# Mutations of a nanobody against a MarR family regulator

The target is a DNA-binding MarR family transcriptional regulator from Microbacterium.

Target sequence: MISTPPTAILDQVLALVTLFSSDMERSDRELGLSPSRTHLLWLLQLNGPQTQRQLAESMTVSPRNITGLVDALVETGFVTREPHPDDRRAVLVTLTTHGHDTMTRMQADHEQLADDLLRDLSPDRRERFSADVATVTATLAQLIAQHEASQ

Starting nanobody sequence: DVQLVESGGGLVQPGGSLRLSCAASGFPIIAYTMGWFRQAPGKEREFIGAIMAGFGWRSYAVSEKGRFTISRDNSKNTLYLQMNSLRPEDTAVYYCAALSKLGKLSRPENYDYWGQGTLVTVSS

Backbone model:
């Protein structure tokens, strides 16, 4: 039994983050998307049609920024602007058939990846892994907050 | 053990403001999509909004008119709902909930854990 040093464990986590980030960048590139555009599409997939104001608030971005993102998604065929049924001054950003199909496949791929990543872990090991990740996540959140408070 | 406890409810005048808290224990809220719902007497549970796991993207019910703001404090493991310009129609029991599987945010059946609720009464 080899005892893994704390720094090696941290490096393993950082390697995992790097692998996820690289794969997300590859997926975005293949679909003609960016992190911000993909974020917007997930909001629509999970919550349905939204106004540009709601999207800007959700993404914490300016009205100009959200307009640019929506314009790009309209041009590439992922969304449309539809009349708001209750407010004629407003439009709803809505997934197209292409947008919906893309996000449905992405959601299915997410579910499959989760299954594949955990396949070799027994249910007991999955629960322990989940608890350990939760502990480390909570500690990191506290450390970040402490650092920000000391600035 | 997973637990969600809402607080901050009470009696408030129309036009007033109130901030609700939802203290989570047994899991880090950053890892879960967290939602707020409310239920008025005789009505079904109504989705207000959610804050997503990880980066904390927020999403509100399409009917929401910008009076409510969801936030979280990861260091205190607490979710918040800031409610402004309150109206008598906002009188309800408010619930926080955690969603562990990605799915439609507005569907209560997708949420695995629920608090017991906090009553907000807006006097008419």
């Amino acid at each position: 039994m080899i005892s893994t040093p704390p720094t090696a464990i941290l490096d393993q986590v950082l390697a995992l983050v790097t692998l996820f980030s690289s794969d997300m960048e590859r997926s975005d590139r293949e679909l003609g998307l960016s992190p911000s555009r993909t974020h917007l599409l997930w909001l629509l997939q999970l919550n349905g049609p939204q106004t540009q104001r709601q999207l800007a608030e959700s993404m914490t971005v300016s009205p100009r920024n959200i307009t640019g993102l929506v314009d790009a998604l309209v041009e590439t065929g992922f969304v449309t602007r539809e009349p708001h049924p209750d407010d004629r001054r407003a439009v709803l950003v809505t997934l197209t058939t292409h947008g919906h199909d893309t996000m449905t496949r992405m959601q299915a791929d997410h579910e499959q990846l989760a299954d594949d990543l955990l396949r070799d872990l027994s249910p007991d090991r999955r629960e322990r892994f989940s608890a350990d990740v939760a502990t480390v996540t909570a500690t990191l959140a506290q450390l970040i907050a402490q650092h920000e408070a000391s600035q | 053990d997973v637990q969600l406890v809402e607080s901050g409810g009470g009696l408030v005048q129309p036009g007033g403001s109130l901030r609700l808290s939802c203290a989570a224990s047994g899991f880090p809220i950053i890892a879960y999509t967290m939602g707020w719902f409310r239920q008025a007497p005789g009505k079904e549970r109504e989705f207000i909004g959610a804050i997503m796991a990880g980066f904390g993207w927020r999403s509100y019910a399409v009917s929401e008119k910008g009076r409510f703001t969801i936030s979280r404090d990861n260091s205190k493991n607490t979710l918040y709902l800031q409610m402004n310009s309150l109206r008598p129609e906002d009188t309800a029991v408010y619930y926080c909930a955690a969603l562990s599987k990605l799915g439609k945010l507005s569907r209560p059946e997708n949420y695995d854990y629920w608090g017991q609720g906090t009553l907000v009464t807006v006097s008419s």

All structures and outcomes here come from computed predictions, not from measurements.

## CDR2 position 58

The first design carries p.Arg58Leu (numbering is sequential along each chain, not by an antibody scheme). In the starting binder, Arg58 hydrogen-bonds to target Thr60 and, through its backbone, to target Ser58. The mutation is predicted to strengthen the interaction with the target, and this variant becomes the working design.

Leu58 keeps the backbone bond and gives up the one to Thr60, while the backbone of binder Glu64 gains a bond to target Arg53. The Thr60 bond thus appears dispensable, and a shorter, uncharged side chain may settle more easily against this helix.

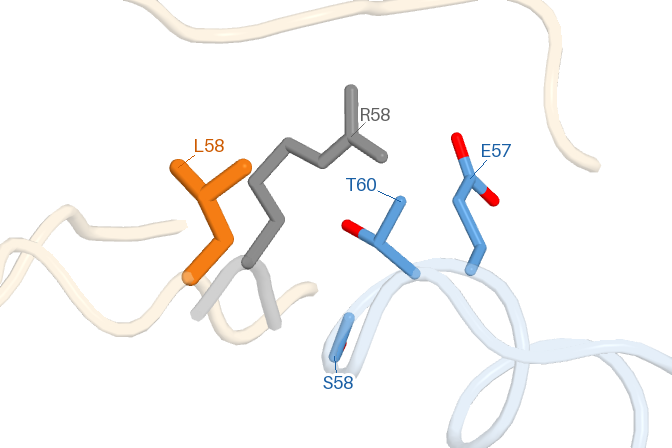
Close-up of p.Arg58Leu, with the old side chain in gray, the new one in orange, and target Glu57, Ser58 and Thr60 in blue. Only one of the repeated predictions is pictured each time, with dashes for its possible hydrogen bonds; a bond that most other predictions lack is treated as absent in the text.

The next design, p.Leu58Phe, puts an aromatic ring in place of that leucine, whose backbone bonds to target Ser58. Against the working design, predicted binding is far weaker, so leucine stays. No reliable pose emerges from which to read contacts. Both residues are hydrophobic, which suggests that the bulk or rigidity of the ring is the difficulty.

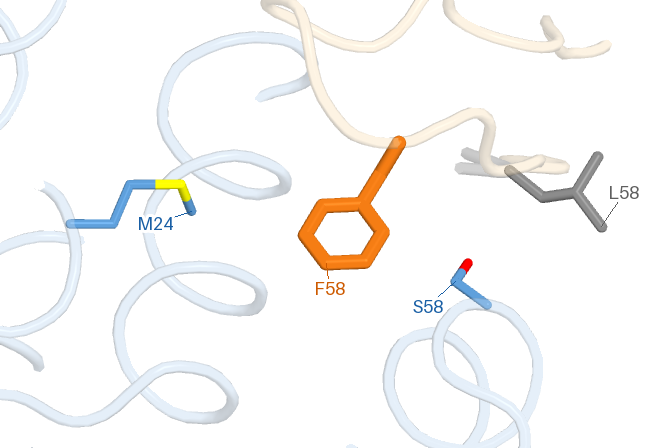
The p.Leu58Phe variant laid onto the earlier design's pose, with target Met24 and Ser58.

## CDR3 and CDR2 along the target helix from His39 to Asn47

In CDR3, p.Leu102Val shortens a side chain that rests against target Trp42, Leu46 and Gln107. The predicted affinity trails that of the working design by a wide margin, and the mutation is dropped. The binder can no longer be placed with confidence. Valine branches closer to the backbone and probably cannot reach the hydrophobic surface that leucine covers.

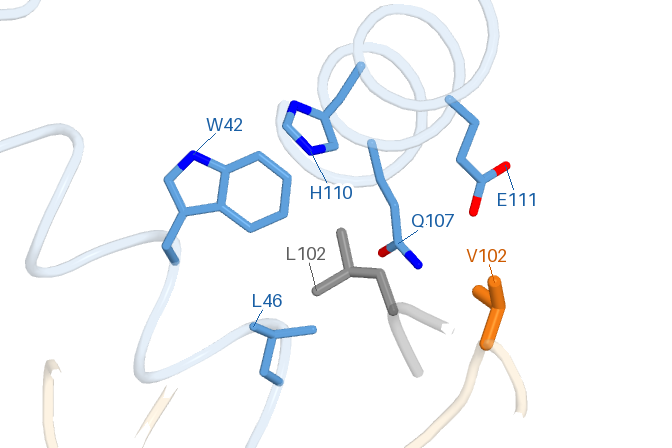
The p.Leu102Val variant overlaid on the earlier design's pose, with target Trp42, Leu46, Gln107 and His110.

Binder Ser59, in CDR2, lies against target Asn47 and hydrogen-bonds to it. Carrying p.Ser59Tyr, the binder is expected to bind the target far less readily, and serine is retained. The modelled complex is too uncertain to assign contacts. Tyrosine also has a hydroxyl, but holds it at the end of a large ring that may not fit where serine does.

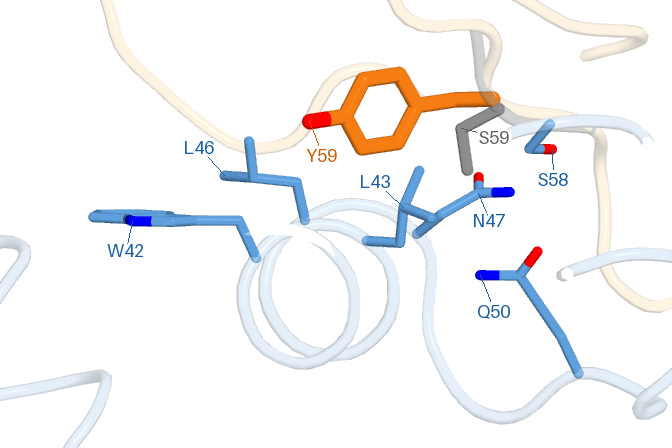
Binder p.Ser59Tyr among target Trp42, Leu43, Leu46 and Asn47.

The mutation p.Gly103Glu adds an acidic side chain to CDR3, where glycine only grazes target Leu46 and Gln107. Under this mutation, computed binding is better, and it joins p.Arg58Leu in the working design.

Glu103 itself merely brushes Leu46. Its neighbor Leu102, however, gains a backbone hydrogen bond to target Gln107 and packing against target His110, while binder Glu64 loses a backbone bond to target Gln54. The benefit is plausibly indirect: replacing a flexible glycine may favor a loop shape that seats Leu102 more fully.

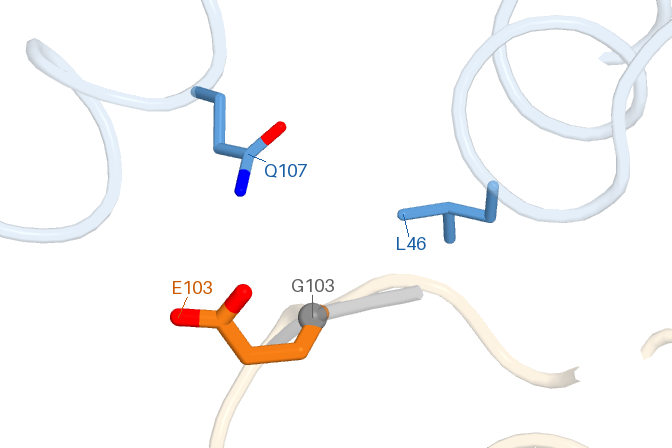
Binder p.Gly103Glu beside target Leu46 and Gln107.

With p.Leu102Asp, a carboxylate replaces the leucine side chain, at a residue that now contacts target Trp42, Leu46, Gln107 and His110. This mutation greatly weakens the predicted interaction and is not kept. No dependable binding arrangement is found. Aspartate resembles leucine in outline, but burying its charge against tryptophan and leucine would likely cost favorable interactions with water and return little.

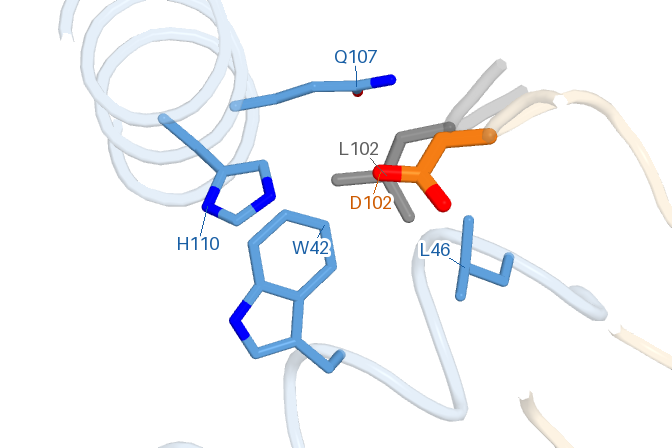
Binder p.Leu102Asp with target Trp42, Leu46, Gln107 and His110.

Further along CDR3, p.Leu105Thr alters a residue that both packs against target Leu46 and shares a backbone-to-backbone hydrogen bond with it. Relative to the working design, modelled binding is much weaker, and Leu105 stays.

Threonine preserves the backbone bond and adds a hydrogen bond to target Asn47. The packing on Leu46 disappears, however, as does a backbone bond from binder Tyr60 to target Gln50. The new polar contact apparently cannot make up for these losses.

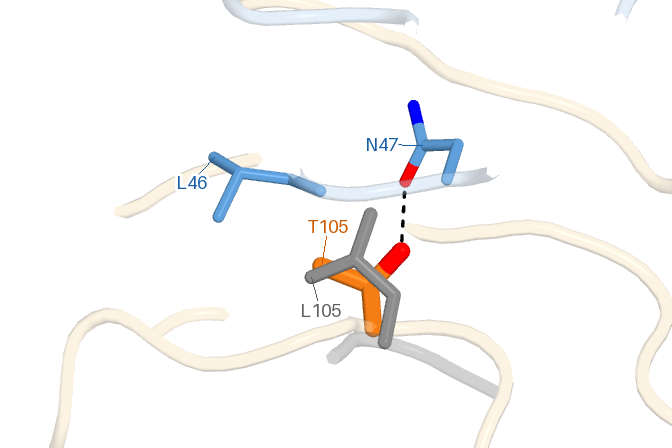
Binder p.Leu105Thr next to target Leu46 and Asn47.

The design with p.Ser59Asn places an amide where the binder's serine touches and hydrogen-bonds to target Asn47. Its expected affinity falls below that of the working design, and it is set aside. Asn59 still touches Asn47 but does not bond to it. In the framework, binder Tyr60 loses its backbone bond to target Gln50, and binder Ser75 gains contact with target Gln142. Polarity alone seems insufficient without serine's short reach.

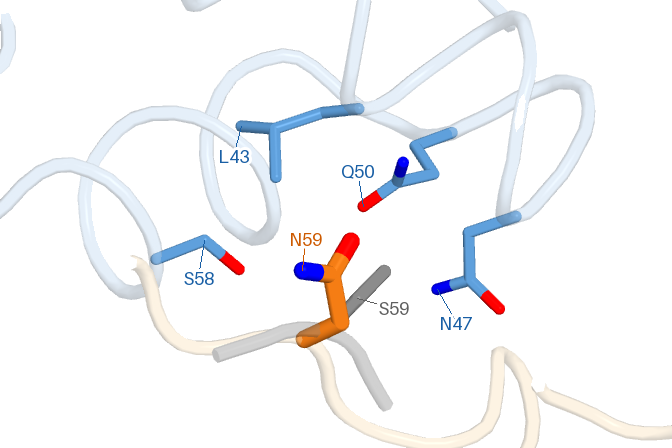
Binder p.Ser59Asn with target Leu43, Asn47, Gln50 and Ser58.

The mutation p.Leu102Ser brings a small, neutral, polar residue to the CDR3 position that nestles among target Trp42, Leu46, Gln107 and His110. The binder is now predicted to engage the target much less readily, so the working design stands. Ser102 retains the backbone bond to Gln107 but none of the packing. Since no charge is introduced, lost hydrophobic contact is the likely cause, in keeping with the valine and aspartate variants.

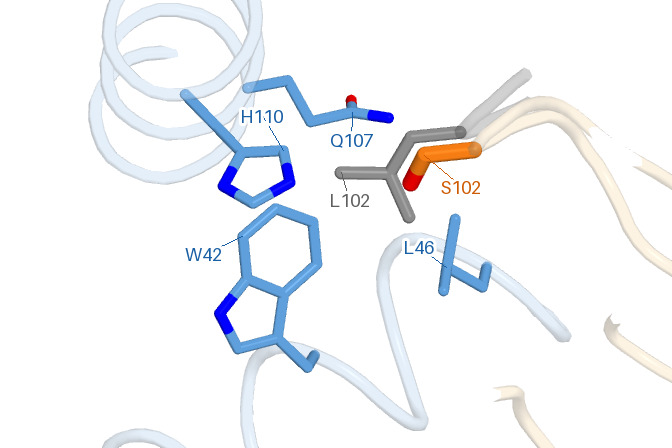
Binder p.Leu102Ser amid target Trp42, Leu46, Gln107 and His110.

In CDR2, p.Trp57Phe reduces the size of an aromatic side chain lying against target His39 and Trp42. With this change, predicted binding is worse, and tryptophan is kept. Phe57 reaches His39 but not Trp42, and the backbone bond from binder Tyr60 to target Gln50 is lost. The broader indole ring is probably needed to span both helix residues.

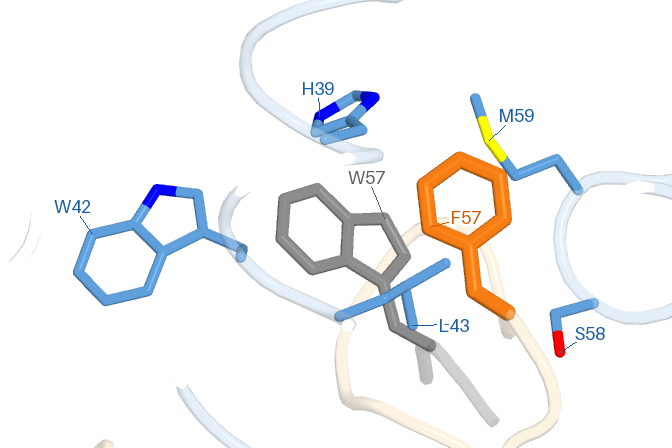
Binder p.Trp57Phe near target His39, Trp42 and Leu43.

A long, positively charged side chain enters with p.Ser59Arg, replacing the serine bonded to target Asn47. The mutation sharply weakens the computed interaction and is discarded. It yields no trustworthy pose. Taken with tyrosine and asparagine, the result suggests that this site has little tolerance for larger residues, even flexible ones.

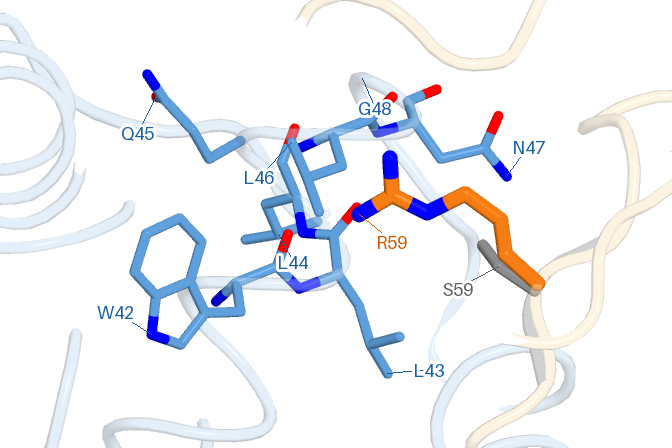
The p.Ser59Arg variant laid onto the earlier design's pose, with target residues Trp42 through Gly48.

The design with p.Leu102Glu offers a longer acid than aspartate in place of the leucine packed against target Trp42, Leu46, Gln107 and His110. Compared with the working design, it is predicted to bind far more weakly, and leucine again remains. Its position on the target is uncertain. Extra length presumably does not help when the side chain ends in a charge and faces a largely nonpolar patch.

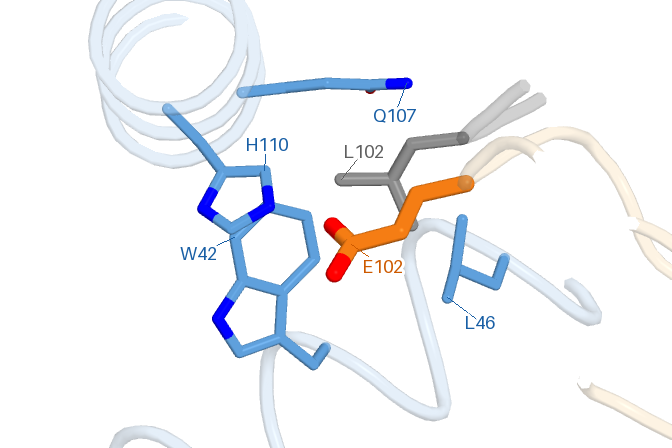
Binder p.Leu102Glu alongside target Trp42, Leu46, Gln107 and His110.

## CDR1 position 28 and CDR3 position 106

In CDR1, p.Pro28His replaces a proline that sits against target Ala134, in a helix near the target's C terminus. The predicted affinity roughly equals that of the working design, which keeps its proline. His28 maintains the Ala134 contact and also reaches target Ala131. The site seems to have room for a larger ring, though the added contact brings no evident benefit.

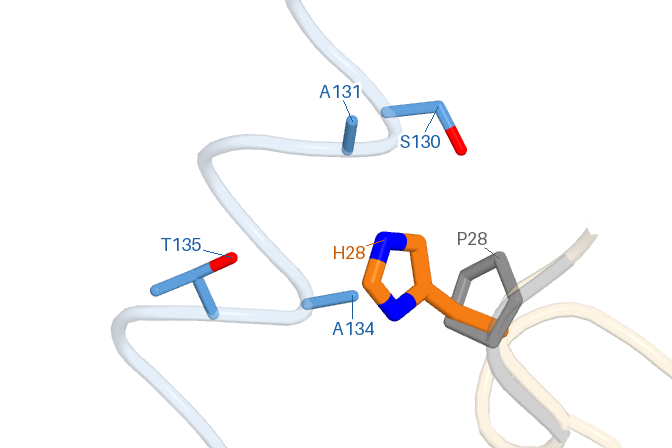
Binder p.Pro28His with target Ser130, Ala131, Ala134 and Thr135.

The mutation p.Ser106Gln lengthens a CDR3 residue that has only glancing contact with target Asn47. The binder is expected to bind about as before, and the mutation is not carried forward. Gln106 skims target Leu46 and Asn47, and binder Glu64 regains its backbone bond to target Gln54. Neither side chain engages the target closely, which may explain why the exchange matters little.

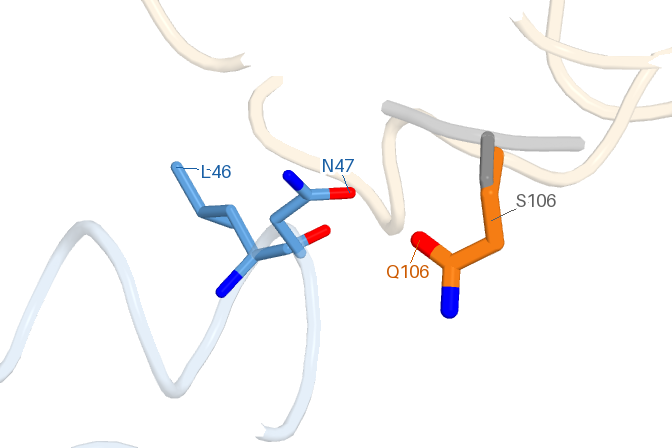
Binder p.Ser106Gln beside target Leu46 and Asn47.

## CDR2 opposite target Leu46 and Asn47

With p.Met52Val, a short, branched side chain replaces a flexible methionine that leans on target Leu46. Under this mutation, modelled binding improves, and Val52 enters the working design.

Valine keeps the Leu46 contact. Elsewhere, binder Phe55 now packs against target Met24 and binder Ser75 against target Gln142, while binder Leu102 stops packing against target Gln107. These scattered changes suggest that the more compact residue lets the binder settle a little differently, although no single contact can be credited.

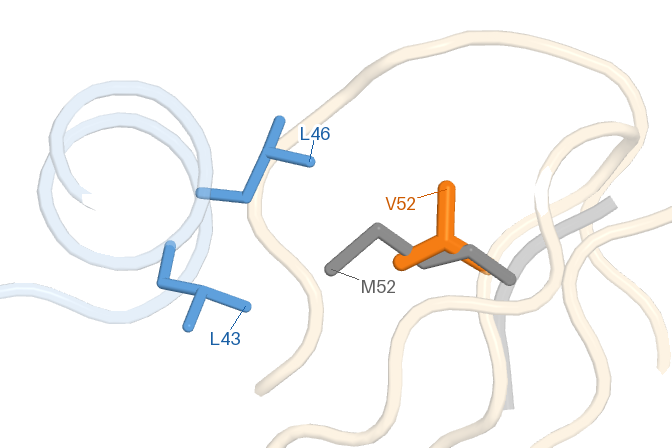
Binder p.Met52Val near target Leu43 and Leu46.

The mutation p.Ser59Tyr recurs, now in a binder containing Val52 and Glu103, where serine still touches and hydrogen-bonds to target Asn47. It greatly weakens the predicted interaction in this setting too, and is not adopted.

This time the contacts can be read. Tyr59 bonds to the backbone of target Trp42 and packs against target Trp42, Leu43, Leu46 and Asn47, but the hydrogen bond to Asn47 is gone. Binder Val52 also parts from target Leu46, binder Leu102 from target His110, and binder Ala61 loses its backbone bond to target Gln54. The ring appears to make its own contacts at the expense of the surrounding interface.

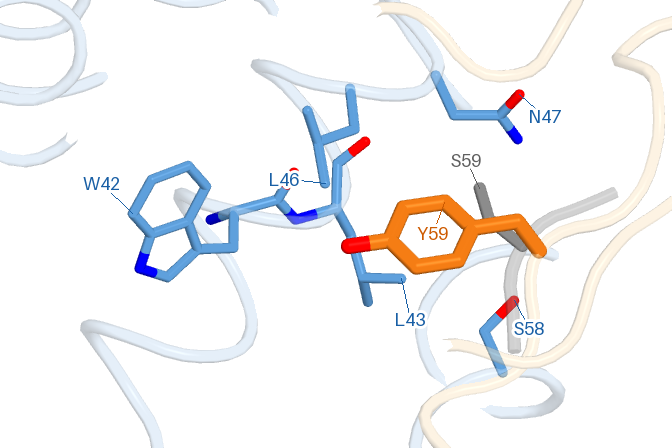
Binder p.Ser59Tyr with target Trp42, Leu43, Leu46, Asn47 and Ser58.

## The interface as a whole

The best design overall is p.Met52Val + p.Arg58Leu + p.Gly103Glu. It is predicted to bind far better than the starting nanobody, and its interface is modelled with confidence.

Final sequence: DVQLVESGGGLVQPGGSLRLSCAASGFPIIAYTMGWFRQAPGKEREFIGAIVAGFGWLSYAVSEKGRFTISRDNSKNTLYLQMNSLRPEDTAVYYCAALSKLEKLSRPENYDYWGQGTLVTVSS

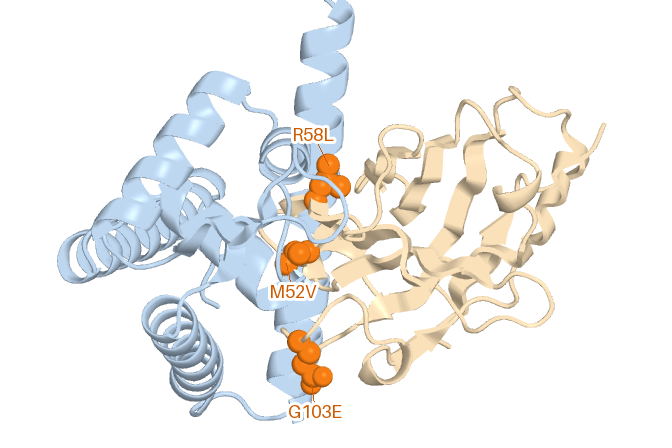
The whole final complex, with the target in pale blue, the binder in pale orange, and side chains that differ from the start as orange spheres.

The predictions favor a binder that covers target Trp42 and Leu46 with well-fitted hydrophobic side chains. In the binder, this means leucine at 102 and 105, valine in preference to methionine at 52, and tryptophan at 57 to bridge target His39 and Trp42. Position 59 does best with a small serine that hydrogen-bonds to target Asn47. Leucine is favored over arginine and phenylalanine at 58, and glutamate over glycine at 103, probably through its effect on the loop.

Around this core, the backbones of binder Tyr60, Ala61 and Val62 bond to target Asn47 or Gln54, binder Lys104 bonds to the backbone of target Gln45, and binder Glu64 forms a salt bridge with target Arg53. No mutation tests these residues directly. Binder positions 28 and 106 each accept the one alternative tried, without predicted gain.

The predictions disfavor shorter, polar or charged residues at 102, threonine at 105, a smaller ring at 57, phenylalanine at 58, and larger side chains at 59. Above all, they favor preserving the fit around target Leu46 and Asn47 over adding contacts that disturb it.